# Fitting a nanobody to a bacterial DUF5615 protein

How can a binder grip a surface where acidic and basic side chains crowd around a few exposed hydrophobic ones? Charges need suitable partners, and nonpolar patches need covers that fit. A bacterial DUF5615 domain-containing protein poses this problem for a nanobody.

Target: MTVLLDENIPRKLKWRLIERGIEVVTVPEREWAGVKNGELLRRAEDEFDVLLTMDQGIEHQRNIASQALGIVIVVAPNNEYETLLPLVPEMEVALRQVKTGTVVFVVA

Starting nanobody: QVQLQESGGGLVQAGGSLRLSCAVSGITVSDAYFYWYRQAPGKQRELVAIILSSGRTFYADSAKGRFTISRDNTKNTVYLQMDNLKPEDTAVYYCNAERRIAEYWGQGTQVTVSS

Predicted complex (target, then binder):
């Protein structure tokens, strides 16, 4: 499976997920930085299996249930690497279990 | 020591084709992510294509349908096949590798497309 890592998650987490056998491309690497949520989801469903993000507004986008994309939302006090690093095992579980058209939360 | 050496650039007429090569030493091409970027004078560097360690590929909108990234594991080389070239494709093209937290860059190769 290939995961799109949203720009609000530190790039350093990319290689922590890759070490666990999850392929990851970041939103900035794809040159999609600043793309609004509706368009981001539309682009992501064509090329990725899951979006990993901290933007809770994603949950309220229209037509999530009809998209070919799973969504994992991380809820944490901040987006610092040291805050998110302990959550990597839970992120891995969520990424492997999320179904297309659904949203799963990983809460610190 | 990791080294990336690009080749295959040059002058070509619009509508023509070029194949860029990125010869890789010091790492195995299947163990890293590889990127082609390009930079025209006075512009920011922009993505062209990505090939993941699995071999899965992604393309910038400007490249889709015209460019193909690939690799040859036996030659330890990454390629960019560029077809139907346009004057706006004129740029220095860079090979970039990412393995773990480390990045490596080639020297770049000039592609010039005349109208």
């Amino acid at each position: 499976m290939t995961v799109l890592l949203d720009e609000n998650i530190p790039r350093k987490l990319k290689w922590r997920l890759i070490e666990r056998g999850i392929e990851v491309v970041t939103v900035p690497e794809r040159e999609w930085a600043g793309v609004k949520n509706g368009e981001l989801l539309r682009r992501a469903e064509d090329e990725f299996d899951v979006l990993l993000t901290m933007d809770q507004g994603i949950e309220h986008q229209r037509n999530i249930a009809s998209q070919a994309l799973g969504i994992v939302i991380v809820v944490a006090p901040n987006n610092e690497y040291e805050t998110l690093l302990p959550l990597v095992p839970e992120m891995e579980v969520a990424l492997r279990q999320v179904k297309t058209g659904t949203v799963v939360f990983v809460v610190a | 020591q990791v080294q990336l050496q690009e080749s295959g650039g040059g002058l070509v007429q619009a509508g023509g084709s070029l194949r860029l090569s990125c010869a890789v030493s010091g790492i195995t091409v299947s163990d890293a992510y590889f990127y082609w970027y390009r930079q025209a004078p006075g512009k920011q560097r922009e993505l062209v294509a990505i090939i993941l360690s699995s071999g899965r590929t992604f393309y910038a909108d400007s490249a889709k349908g015209r460019f193909t990234i690939s690799r040859d594991n036996t030659k330890n080389t990454v390629y960019l096949q560029m077809d139907n070239l346009k004057p706006e494709d004129t740029a220095v093209y860079y090979c970039n590798a990412e393995r773990r937290i480390a990045e490596y860059w080639g020297q770049g190769t000039q592609v010039t497309v005349s109208s």

Every structure and effect described here is a computer prediction, not a measurement. Numbering runs sequentially along each chain, without an antibody scheme. Mutations are always in the binder, and each trial is compared with the parent, the best design so far.

## The CDRs and the target's charged face

Problem 1. D31 in CDR1 has no steady target contact. What does D31S do?

Solution. Predicted binding is unchanged. Serine makes no steady contact either, so the starting design remains the parent.

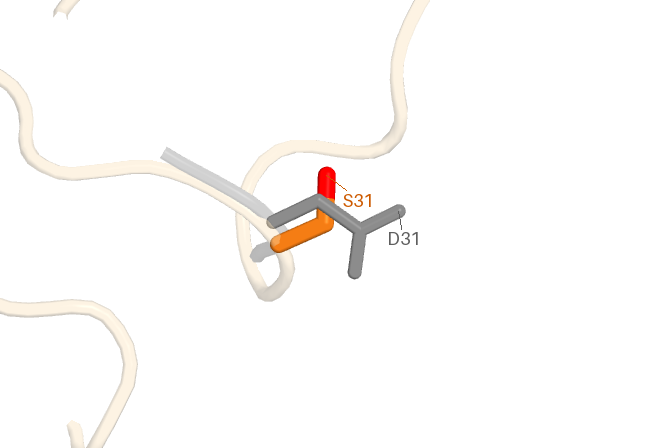
D31S, with no target residue close enough to draw; close-ups show old side chains in gray, new ones in orange and target residues in blue. These views use one predicted model apiece and draw its polar contacts as dashes; the discussion ignores those that don't recur across predictions.

Problem 2. Y35 (CDR1) hydrogen-bonds to target K14 and E29, F58 (CDR2) lies against target V25, E47 and F48, and the backbone of R100 (CDR3) bonds to target W15. What follows from Y35Q, F58Y and R100V?

Solution. Predicted binding is greatly reduced, and the binder cannot be placed reliably. No single mutation can be blamed.

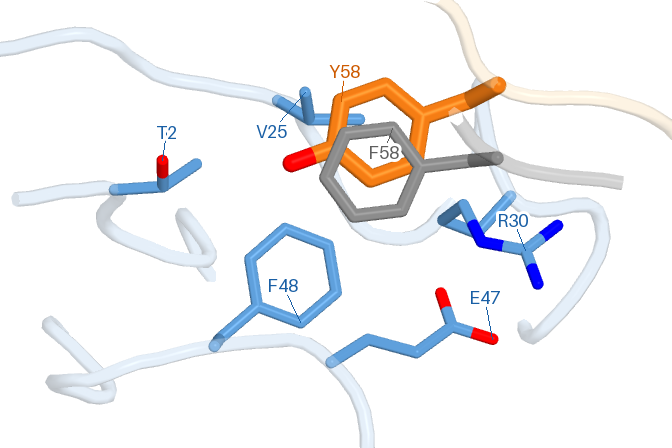
F58Y with target V25, R30, E47 and F48.

Problem 3. Y33 (CDR1) rests on target K14 and I18 and bonds to the target's V24 backbone. In CDR3, E98 pairs with target R11 and K14 and contacts target W15, while E103 has no steady partner. How do Y33A, E98D and E103Q fare?

Solution. This is a far poorer predicted binder. A33 loses its contacts, D98 keeps its salt bridge with target K14 but not R11, and Q103 only grazes target R11. Either shortened side chain could be responsible.

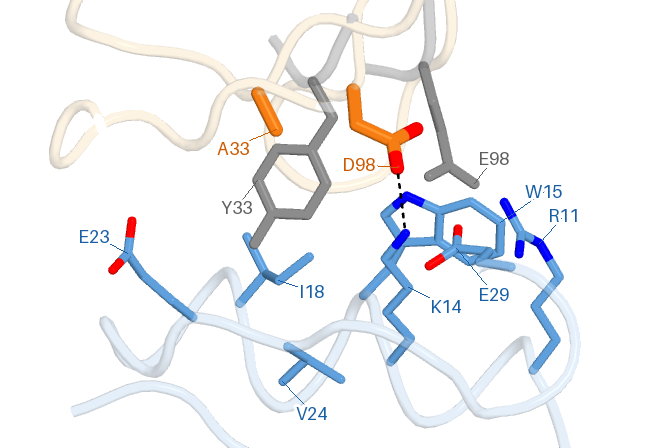
E98D and Y33A with target R11, K14, W15, I18, V24 and E29.

Problem 4. Y35 both bonds to and leans on target E29, beside target K14. What about Y35R?

Solution. Predicted binding is about the same. Arginine forms a salt bridge with target E29 but sits near the positive target R11 and K14, so attraction and repulsion may cancel.

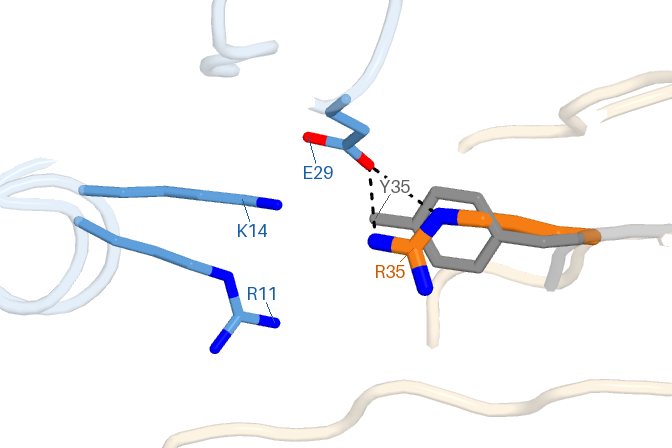
Y35R with target R11, K14 and E29.

## CDR2 and its neighbours along the target's strands

Problem 5. L52 in CDR2 covers target E23 and V25. What is the effect of L52G?

Solution. It is expected to reduce affinity sharply, and no dependable pose emerges. Glycine probably leaves this strand surface uncovered and may loosen the loop.

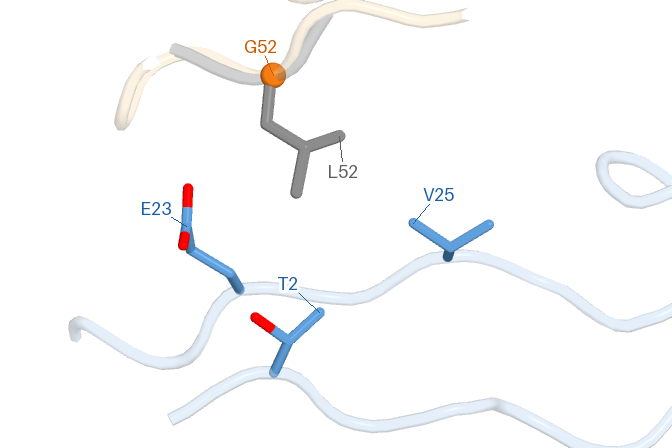
L52G, laid onto the parent's pose, with target T2, E23 and V25.

Problem 6. How does L52V fare at the same spot?

Solution. Predicted binding holds steady. Valine touches target E23 but not V25, while binder Y33 gains contact with target V24. A smaller hydrophobic side chain apparently suffices.

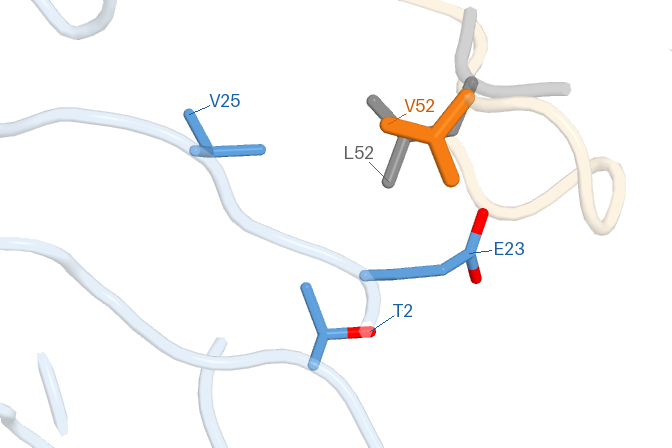
L52V with target T2, E23 and V25.

Problem 7. The backbone of Y59 (CDR2) bonds to target R30. R99 (CDR3) brushes target W15, to which R100's backbone bonds. What do Y59W, R99Q and R100K do?

Solution. Predicted binding is reduced. Both backbone bonds survive and K100 adds packing against target W15. However, framework K64 loses its salt bridge with target E47, along with its proximity to the like-charged target R30.

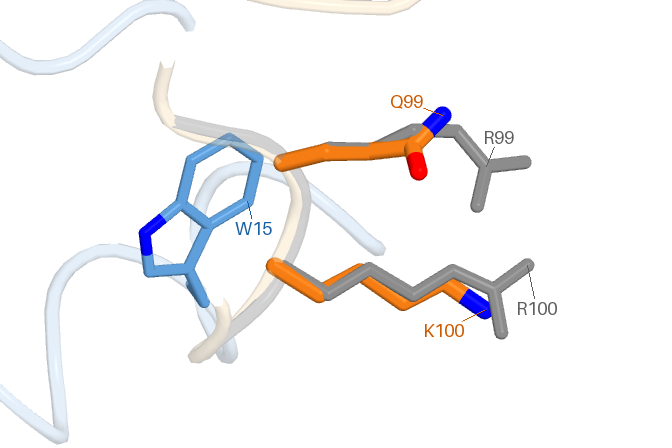
R100K and R99Q with target W15.

Problem 8. R56 (CDR2) hydrogen-bonds to target T2 and the target's E47 backbone, and pairs with target D49. What happens with R56M?

Solution. The variant is a poorer predicted binder. Methionine merely rests on target T2, and new contacts from binder Y33 and S53 to target E23 do not compensate. The position seems to need a hydrogen-bond donor.

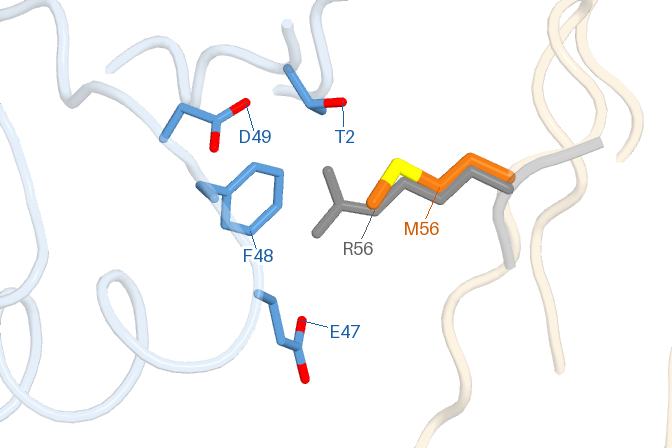
R56M with target T2, E47, F48 and D49.

Problem 9. Y33 spans target K14, I18 and V24, while Y59 and R100 bond to target R30 and W15 through their backbones. What comes of Y33L, Y59F and R100Q?

Solution. Predicted binding is essentially unchanged. Leucine trades the tyrosine's contacts for target W15, which may compensate. Both backbone bonds persist, as they need no particular side chain.

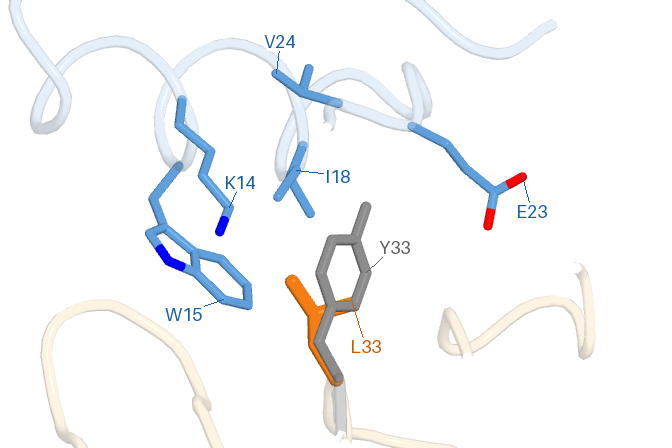
Y33L with target K14, W15, I18 and V24.

Problem 10. Y35 links target K14 and E29, and S54 (CDR2) bonds to target E23 through side chain and backbone. What do Y35D and S54L do?

Solution. Predicted binding is much reduced, with no reliable pose. Aspartate could repel target E29 and leucine lacks serine's hydroxyl, but their effects cannot be separated.

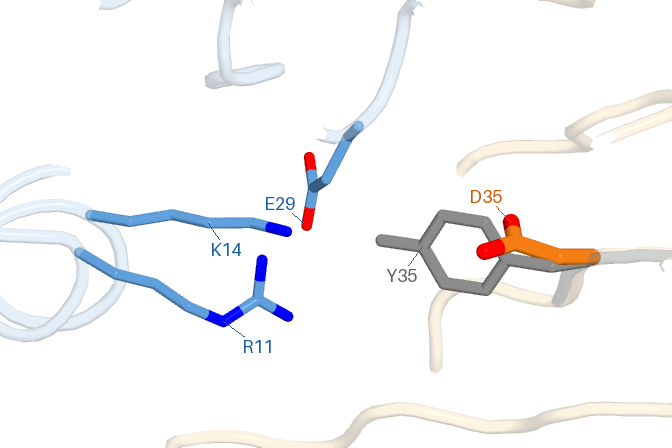
Y35D, laid onto the parent's pose, with target R11, K14 and E29.

Problem 11. Y59 holds target R30 through its backbone. What does Y59W do alone?

Solution. It is expected to reduce affinity. The backbone bond stays, but binder K64 again parts from target E47 and R30. The larger ring may displace that lysine, which could also explain trial 7.

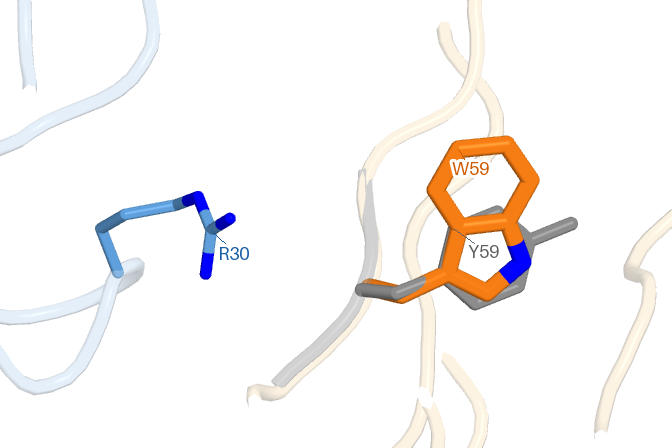
Y59W with target R30.

Problem 12. F58 sits among target V25, E47 and F48. How does F58W compare?

Solution. Predicted binding is severely reduced, and the pose becomes uncertain. The space plausibly fits a phenyl ring but not a bulkier indole.

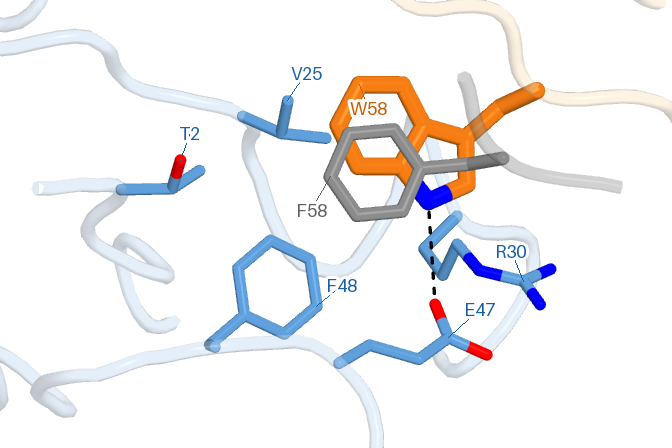
F58W with target V25, R30, E47 and F48.

Problem 13. L52 contacts target E23 and V25, and Y59 bonds to target R30. What about L52D with Y59E?

Solution. The pair gives a much poorer predicted binder that cannot be positioned with confidence. Aspartate beside the target's acidic E23 and nonpolar V25 is a likely mismatch, though Y59E may contribute.

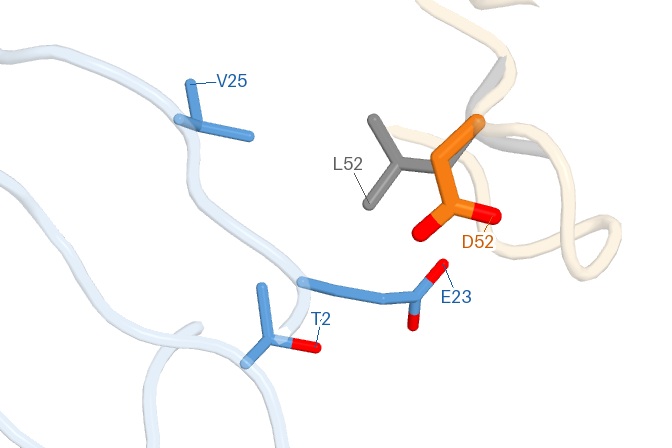
L52D, laid onto the parent's pose, with target T2, E23 and V25.

Problem 14. Y35 bonds to target K14 and E29, S54 bonds to target E23, and F58 covers target V25 and F48. What follows from Y35F, S54N and F58G?

Solution. These are expected to reduce affinity greatly, and no trustworthy pose results. Two hydroxyls and a packing ring vanish together, so the cause is unresolved. The starting design is still the parent.

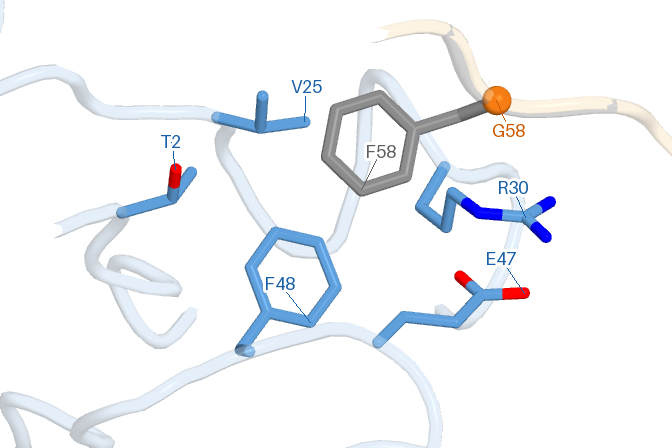
F58G, laid onto the parent's pose, with target V25, R30, E47 and F48.

## Around target W15 and across the interface

Problem 15. D31 has no steady partner, and R56 engages target T2, E47 and D49. E98 pairs with target R11 and K14 but lies near the acidic target E29. What do D31S, R56K and E98Q do?

Solution. Predicted binding is improved, and this variant becomes the parent. S31 stays out of contact, and K56 keeps both hydrogen bonds without the salt bridge. Q98 bonds to target R11, K14 and E29 and packs against target W15. An amide both donates and accepts hydrogen bonds, which may suit these mixed charges.

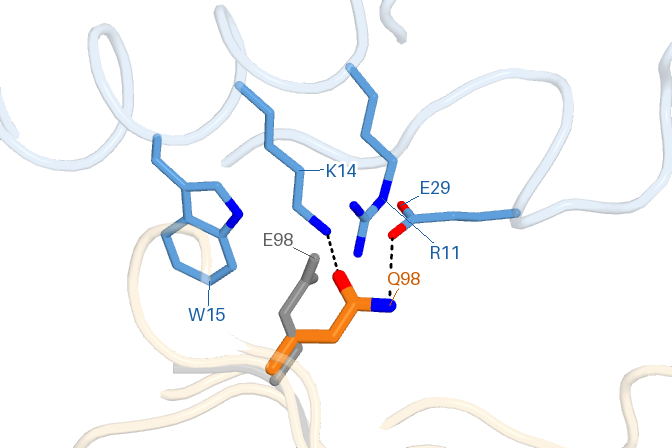
E98Q with target R11, K14, W15 and E29.

Problem 16. K56 now bonds to target T2 and E47. What does the reversal K56R do?

Solution. Predicted binding is unchanged although the salt bridge with target D49 returns, so the parent keeps lysine. Since D31S was also neutral alone, E98Q is the likely source of the previous gain.

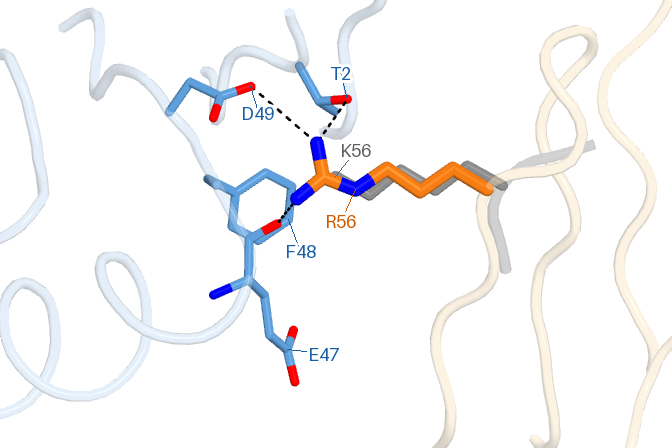
K56R with target T2, E47, F48 and D49.

Problem 17. I101 in CDR3 only skims target W15. What about I101Y?

Solution. It is expected to enhance affinity and is carried forward. Tyrosine just reaches target R16 and Y81, contacts too faint to explain the gain.

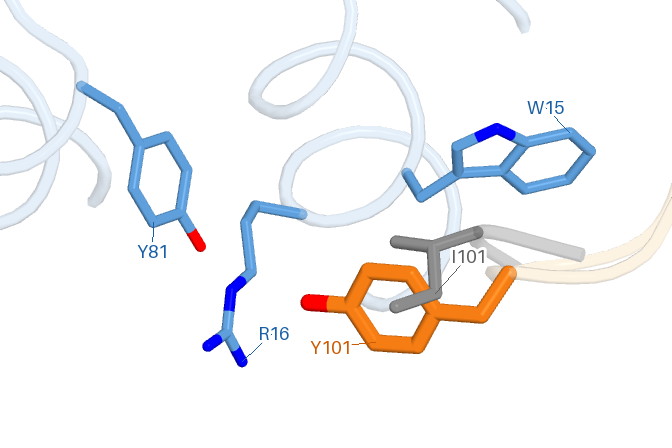
I101Y with target W15, R16 and Y81.

Problem 18. Y33 still contacts target K14, I18 and V24. How does Y33V fare?

Solution. Predicted binding is drastically reduced, with no convincing pose. Valine, like alanine in trial 3, may be too short for a gap that tyrosine and leucine can cross.

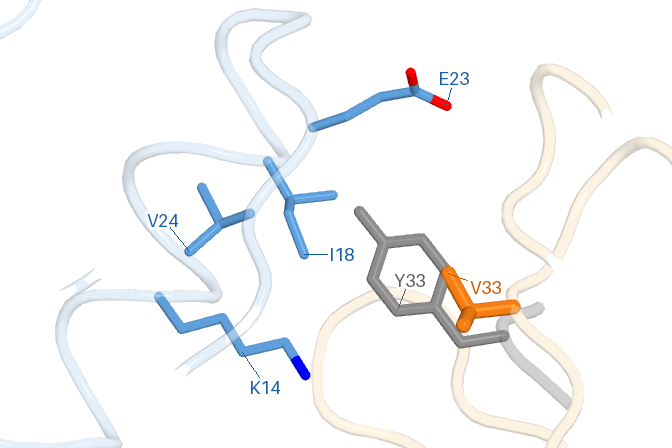
Y33V with target K14, I18, E23 and V24.

Problem 19. In the parent, S53 (CDR2) hydrogen-bonds to target E23 and R99 grazes target W15. What do S53L and R99D do?

Solution. This is a far better predicted binder, and both mutations are kept. The backbones of L53 and D99 bond to target E23 and W15 respectively. Binder Y33 gains packing against both and a hydrogen bond to target E23. The loops may settle more snugly, but neither mutation is tested alone.

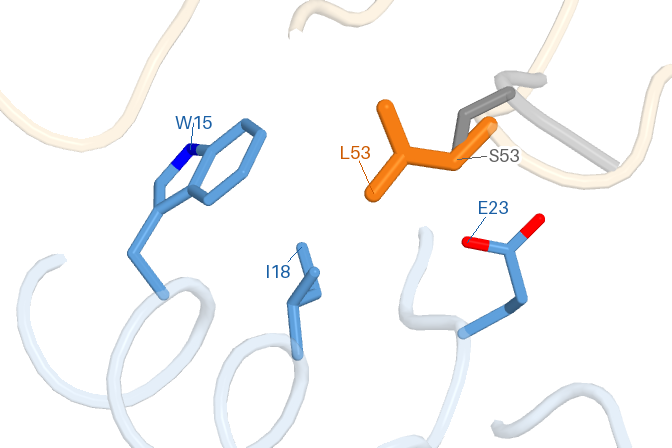
S53L with target W15, I18 and E23.

## What this target wants

The best design comes from trial 19 and carries D31S, S53L, R56K, E98Q, R99D and I101Y. Its interface is confidently modelled, and its predicted binding is greatly improved over the start.

Final nanobody: QVQLQESGGGLVQAGGSLRLSCAVSGITVSSAYFYWYRQAPGKQRELVAIILLSGKTFYADSAKGRFTISRDNTKNTVYLQMDNLKPEDTAVYYCNAQDRYAEYWGQGTQVTVSS

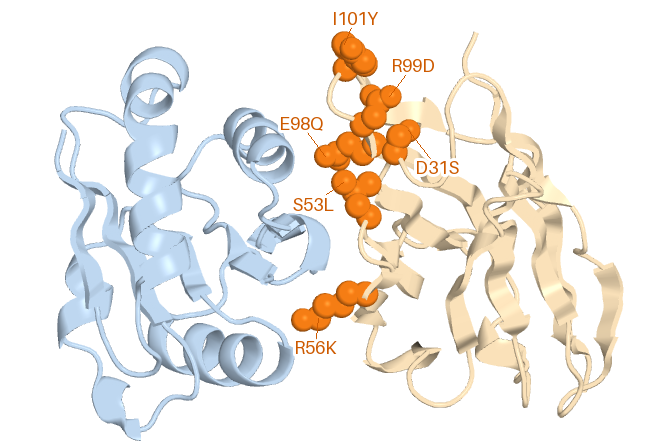
The final complex, with the target in pale blue, the binder in pale orange and side chains that differ from the start as orange spheres.

The predictions favor a close-fitting core: tyrosine at binder position 33 against target K14, W15, I18 and E23, leucine or valine at 52 over the target's strand, and phenylalanine at 58 against target V25 and F48.

Around that core, they favor hydrogen bonding: tyrosine or arginine at 35 for target E29, lysine or arginine at 56 for target T2 and E47, and neutral glutamine at 98 between target K14 and E29. Binder S54, L47 and Y59 keep their bonds to target E23, E31 and R30 respectively. Y101 and the pair L53 and D99 are also favored, for less certain reasons.

The predictions argue against valine at 33, glycine at 52, methionine at 56 and tryptophan at 58 or 59. Acids at 35 or 52 are suspect, though tested only in combination. Neither added salt bridge tested alone improves predicted binding, so shape and well-placed hydrogen bonds appear to matter more.